The target was 6-carboxy-5,6,7,8-tetrahydropterin synthase, represented by the sequence: MAKYYSKKKYGHERGLSAAFRQWSAESHCRFIHGYSLEFEFVFGAHELDENNWVVDFGGLKELELWLRQNFDHKTLVAFDDPMYSAFEDMHEKGIINMVSVKSTGCEMFANMAMEYASDMIRDLYGGRCWVESVSVREHGSNSAICRRE

The starting design was a 67-residue minibinder with the sequence: GMSPEARRRLLFILRRAAEDVEQVAEDYPRNLRRTGDERGDLEEAAVQLRVAVRDFRDRLRQLLESQ

Co-folded model of the target and the binder:
Amino acid sequence: MAKYYSKKKYGHERGLSAAFRQWSAESHCRFIHGYSLEFEFVFGAHELDENNWVVDFGGLKELELWLRQNFDHKTLVAFDDPMYSAFEDMHEKGIINMVSVKSTGCEMFANMAMEYASDMIRDLYGGRCWVESVSVREHGSNSAICRRE
Amino acid sequence: GMSPEARRRLLFILRRAAEDVEQVAEDYPRNLRRTGDERGDLEEAAVQLRVAVRDFRDRLRQLLESQ
């Protein structure tokens, strides 16, 4: 358990507007739908740096760029979606801007962001601090969290 | 062996990575003209390249795990 935590939120005002479907669902989530996603990163540390920070929030440009490249006006398609070729065709025709992923859904997007941010933080800070959790909110009511193992 | 479908998906993610790298080369001269901050714009380009490479590595791993 860390002595210190700090948070960075990328709210829906950042325009991370993503479309996707969960193709195996029995519910209407099997249809393409979209949300302005919100991401919240919690960073943990036992010790602060020389400026008494867990992380330098000004140094997180790489994370924001990664979020934009994967979620900003993107259509995310699972590699195993039976209709993958149809989405690819729409991308080639300029109708969608497609990003291929292992799986879709807020839990999986939180896992993707956890993996990326953890690798980035490890490179920037070694082991003094880490990503404790990533939360993804698809709408005011629904969110998912991926926690550090 | 990789299936024909997996090869097509690999080619897709490779093309996306190449587009990201090409975009950095297109953006840098434009940004420099706009800002005039040569060191800051070079650091931004380096960040963009690092993101492209790291994202491709992660996407490749995801593809292989989905096989």

The site had two adjoining parts. Binder helix 1 lay against target residues F79, Y84, E88, H91 and M98, while helix 2 ran along target E62, L65, W66 and N70 and reached the acidic E115, D119 and D123. All structures and binding effects described here were computed, and experiments might show otherwise. Each mutant was made from, and compared with, the best design so far, termed the incumbent; all replacements were in the binder.

Given V47L + Q48E, the binder was predicted to bind the target far worse. On helix 2, V47 had rested against target E62 and Q48 against target L65, but the mutant could not be placed reliably. A new carboxylate beside a leucine and near an acidic residue may have been unfavorable, although neither replacement was tested alone.

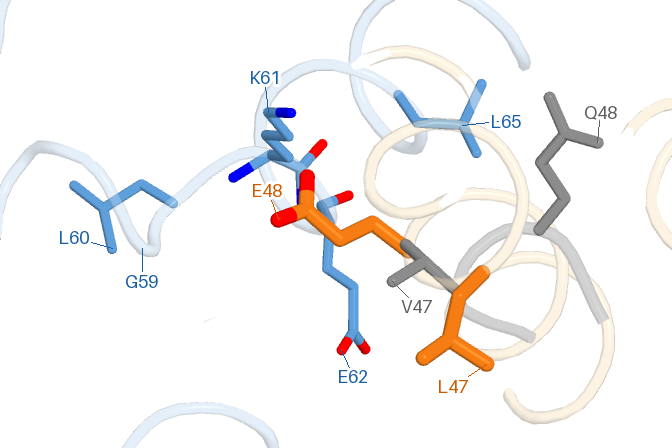
V47L + Q48E laid onto the earlier design's pose, with old side chains in gray, new ones in orange, and target residues including K61, E62 and L65 in blue. Throughout, dashed lines are the polar contacts of just the one model drawn; the text goes by what most predictions agree on, which may be fewer bonds.

The mutant bearing R54M + L63E was modelled as adhering far less well than the incumbent. Binder R54, on helix 2, had formed salt bridges with target E62, D119 and D123 and leaned on Y116, while binder L63 had met target F79. No dependable complex emerged. Methionine could not keep the salt bridges, and glutamate was a poor chemical match for an aromatic ring, but their effects could not be separated.

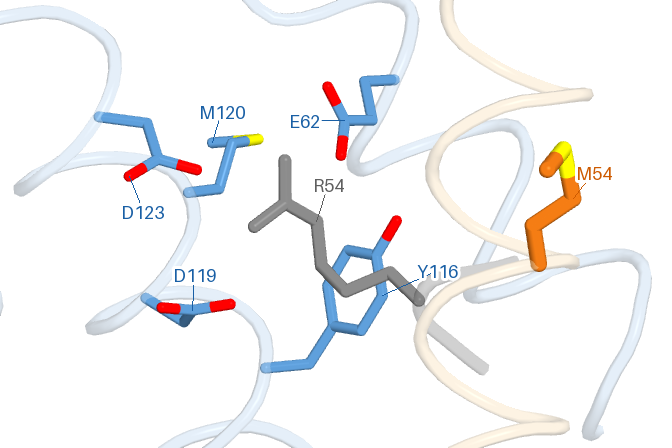
R54M laid onto the earlier design's pose, among target E62, Y116, D119 and D123.

Following R54L, the binder was expected to bind about as tightly as the incumbent, which was retained. Leucine kept the contact with target Y116 but gave up the salt bridges, and binder R16 came near the similarly charged target K74. The bridges thus appeared dispensable, perhaps because exposed ion pairs often gain little over their interactions with water.

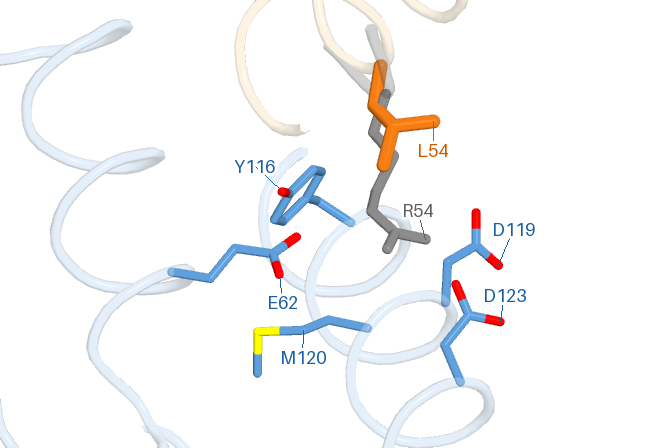
R54L beside target Y116, with E62, D119 and D123.

With R16K, the binder was predicted to bind much as before, and the replacement was not kept. On helix 1, arginine had hydrogen-bonded to target N97 and the backbone of M98. Lysine preserved the backbone bond and exchanged N97 for contact with target H91, while binder R50 lost its packing against target E62. Another long, basic side chain seemed an adequate substitute.

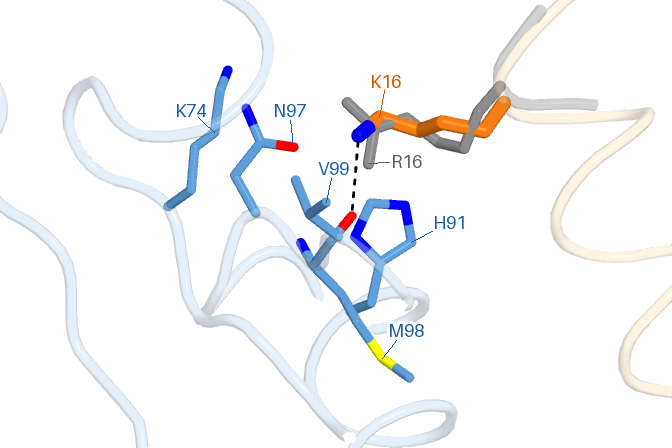
R16K near target H91, N97 and M98.

The binder carrying R16S + R54E held the target far more weakly than the incumbent in the prediction, and its position was uncertain. Serine was probably too short to reach target N97 and M98, while glutamate brought negative charge toward target E62, D119 and D123. Repulsion there could plausibly cost more than the mere removal of salt bridges, although either replacement might have been responsible.

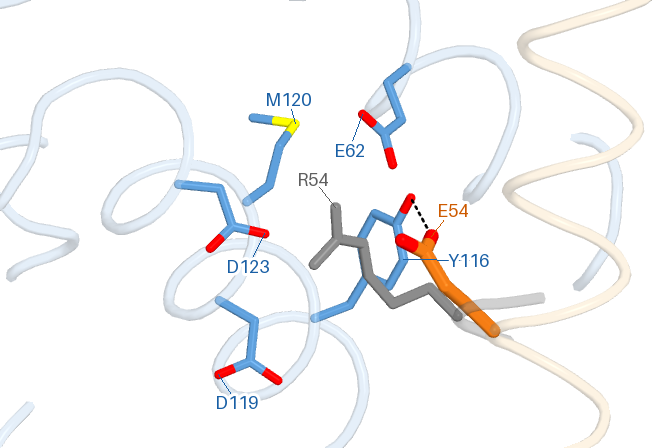
R54E among target E62, Y116, D119 and D123.

After R8H, computed binding was about as tight as that of the incumbent, which stayed in place. Arginine on helix 1 had only grazed target E88, whereas histidine lay against it and formed a hydrogen bond. Binder E19 also gained a hydrogen bond to target H91, and binder V51 shifted its contact from target L65 to Q69. The added contacts brought no evident advantage.

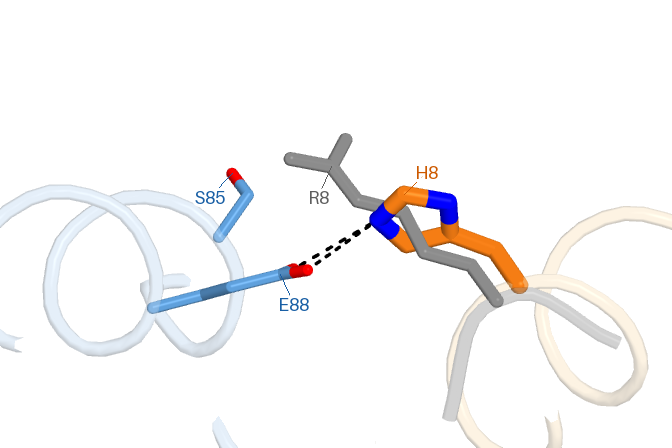
R8H beside target S85 and E88.

When given F12W, the binder was expected to bind far worse. The phenylalanine on helix 1 had nestled among target E88, H91 and M98, and no trustworthy arrangement was found with tryptophan. Since both residues are aromatic, the likely difficulty was fitting the larger indole ring into that space.

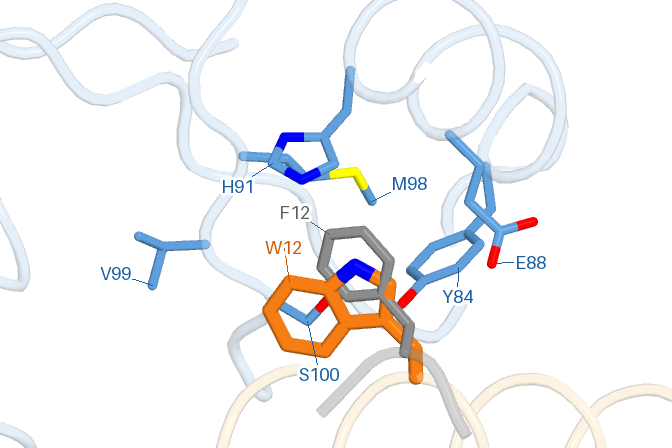
F12W among target Y84, E88, H91 and M98.

The mutant bearing R54K + L63W was predicted to adhere far less well than the incumbent, and its contacts could not be established. Lysine retained the charge facing the acidic target residues, while tryptophan added considerable bulk beside target F79. Because binder position 54 had tolerated leucine, crowding at position 63 was a reasonable suspicion, though an untested one.

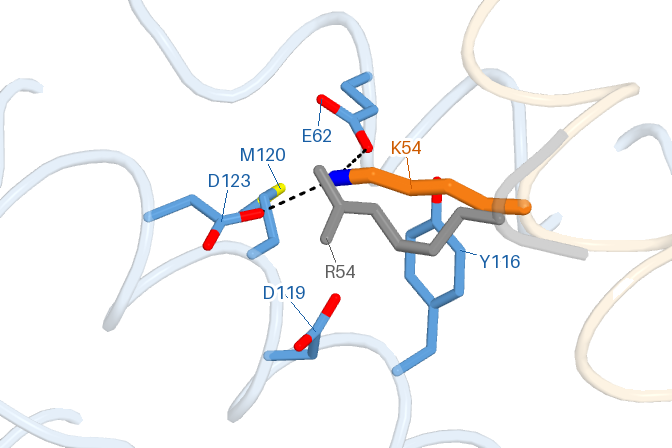
R54K with target E62, Y116, D119 and D123.

Following V47I + Q62E, the binder was predicted to bind more tightly, and this mutant became the incumbent. On helix 2, isoleucine maintained valine's contact with target E62. The new binder E62 still lay against target K102, but lost glutamine's hydrogen bond to that residue's backbone and sat near the like-charged target E115. Binder E65 lost its salt bridge to target K102, and binder R16 lost its bond to the target M98 backbone while approaching K74. These contacts did not explain the gain, and neither replacement could be credited alone.

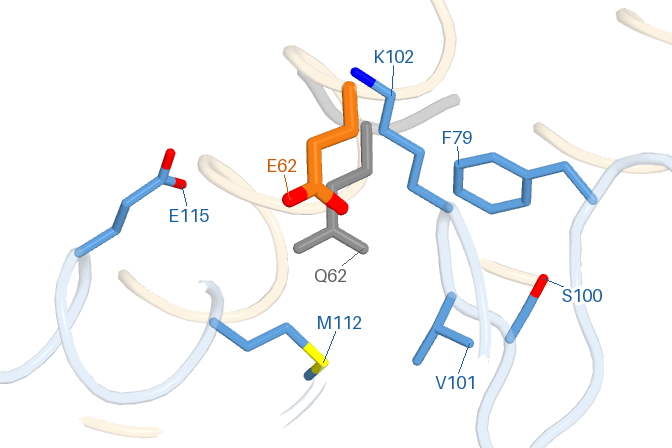
Q62E near target F79, K102 and E115.

Given R15Y, the new incumbent was predicted to bind far worse. R15, on helix 1, had formed salt bridges with target E88 and E92, and the tyrosine mutant had no well-defined placement. A neutral, bulky ring presumably suited this acidic patch less well than a flexible cation did.

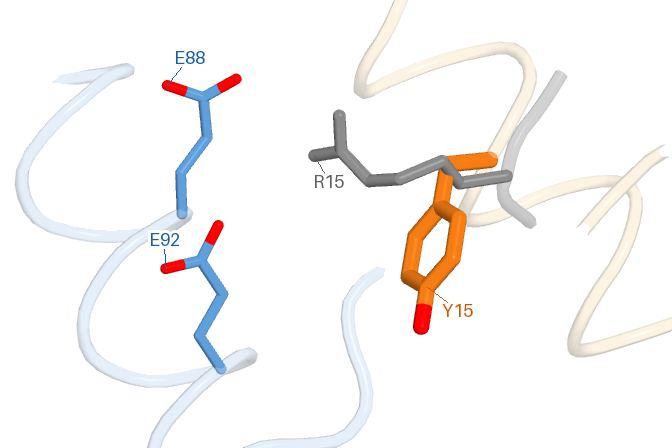
R15Y beside target E88 and E92.

The binder bearing L63A was modelled as holding the target about as well as the incumbent and was not taken forward. Alanine still touched target F79, binder E62 gained contact with the same ring, and binder R16 recovered its bond to the target M98 backbone and drew away from K74. A large side chain therefore seemed unnecessary at position 63.

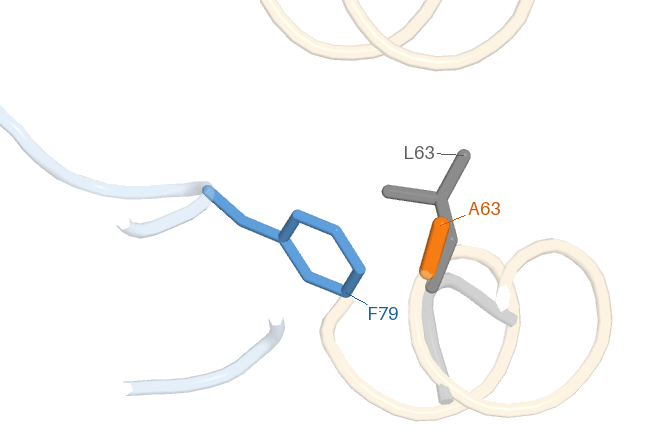
L63A beside target F79.

After D55Q, the binder was expected to bind more tightly, and the replacement was carried forward. Glutamine, like aspartate at this helix 2 position, hydrogen-bonded to target W66 and N70. Binder R16 regained its bond to the target M98 backbone and left the vicinity of K74, while binder D20 and R59 gained contacts with target Q69 and F79, respectively. A neutral amide may have offered the same bonding at a lower cost of shedding water than a carboxylate.

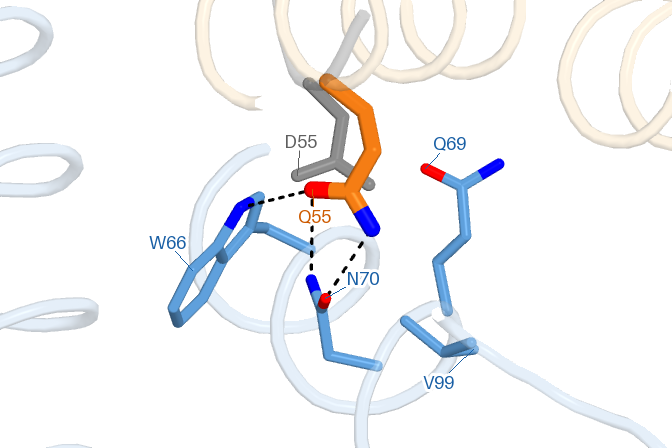
D55Q among target W66, Q69 and N70.

With Q55N, the binder was predicted to bind better again, making this mutant the incumbent. Asparagine kept the hydrogen bonds to target W66 and N70 and added one to Q69, which also gained a bond from the backbone of binder Q48. The shorter amide apparently fitted this polar group more closely. As asparagine is nearly the size of the original aspartate, the series suggested that both chemistry and length mattered.

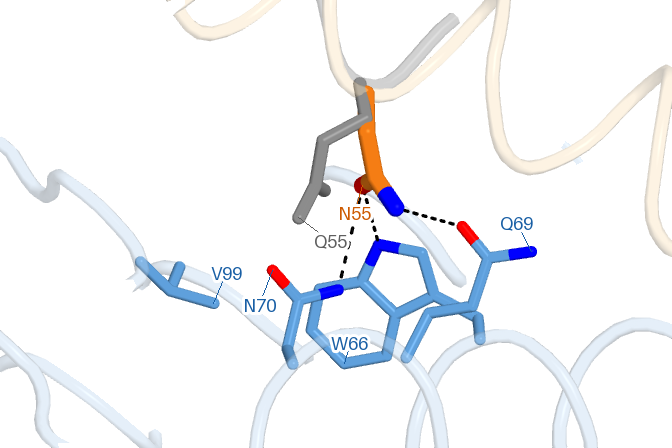
Q55N among target W66, Q69 and N70.

The mutant carrying E19K matched the incumbent approximately in predicted binding and was set aside. Glutamate on helix 1 had hydrogen-bonded to target H91, whereas lysine only brushed H91 and N97. Binder F12 gained contact with target S100, and binder R15 lost its salt bridge to target E92. Tolerance of a charge reversal suggested that position 19 contributed little.

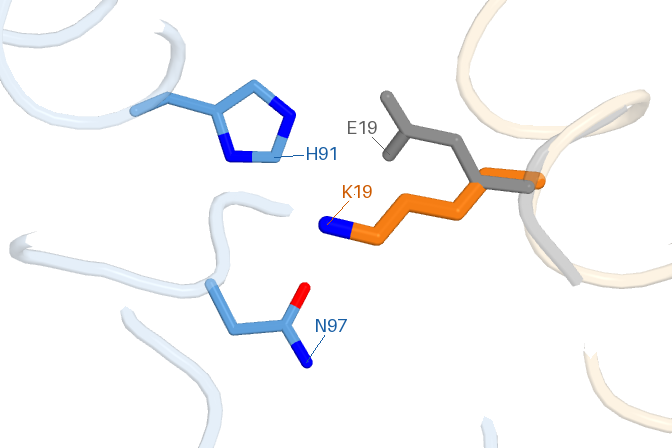
E19K near target H91 and N97.

Following R16M + R59E, the binder was expected to bind far less tightly. Binder R16 had bonded to target N97 and the M98 backbone and rested against V99, while R59 on helix 2 had bonded to target N70. The mutant yielded no reliable complex. Neither new side chain could ordinarily donate a hydrogen bond, which offered a possible explanation without showing which loss mattered more.

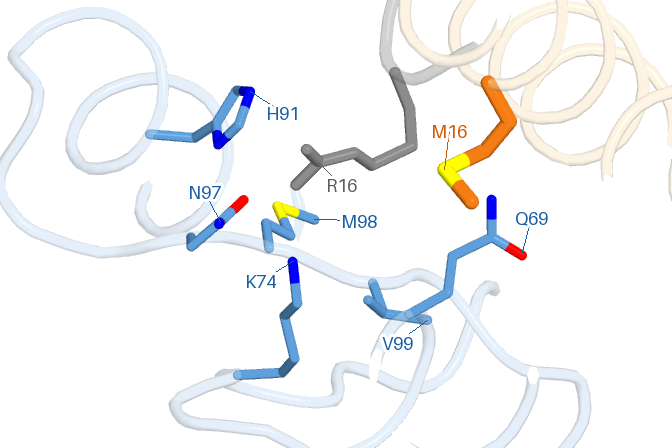
R16M near target N97, M98 and V99.

Given R59A alone, the binder was predicted to bind worse, and the incumbent stood. Alanine lost the hydrogen bond to target N70 and made only glancing contact with F79. Binder D20 lost contact with target Q69, and new contacts from binder R16 to target H91 and binder E62 to target F79 apparently did not compensate. Arginine's reach and hydrogen bonding therefore seemed useful here.

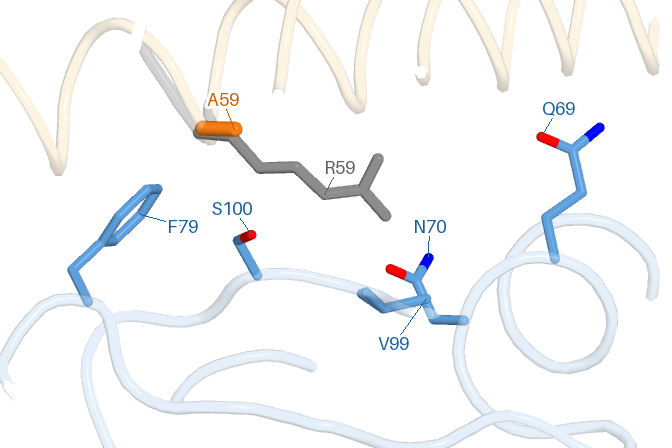
R59A near target Q69, N70 and F79.

The best design overall carried V47I + D55N + Q62E and was predicted to bind far better than the start, with a confidently modelled interface. Its sequence was: GMSPEARRRLLFILRRAAEDVEQVAEDYPRNLRRTGDERGDLEEAAIQLRVAVRNFRDRLRELLESQ

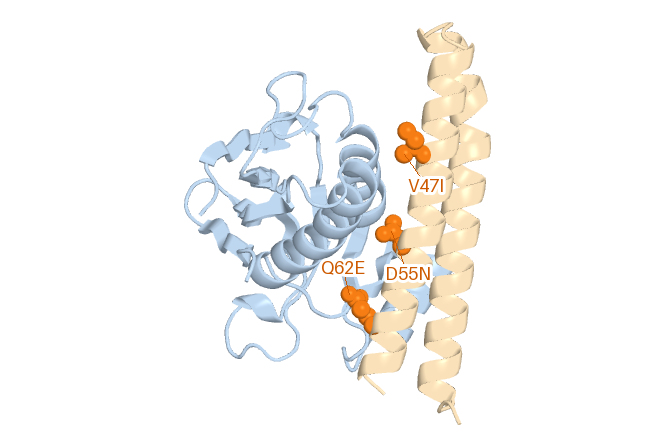
The whole final complex, with the target in pale blue, the binder in pale orange, and side chains differing from the start as orange spheres.

On binder helix 2, the predictions favored a neutral amide at position 55, preferably asparagine, to engage target W66, Q69 and N70, with arginine at 59 also reaching N70. Binder I47 and V51 supplied nonpolar contact around target L65, although I47 was favored only as a pair with binder E62. On helix 1, they favored phenylalanine over tryptophan at 12, arginine over tyrosine at 15 beside the target's glutamates, and a long, basic hydrogen-bond donor at 16 for the target M98 backbone.

Binder positions 8 and 19 appeared more permissive, and leucine at 54 or alanine at 63 changed predicted binding little. The predictions argued against added aromatic bulk at 12 or 15 and against truncating R59. Less certainly, since the evidence came from paired replacements, they also disfavored glutamate at 48, 54, 59 or 63, tryptophan at 63, and loss of the basic side chain at 16.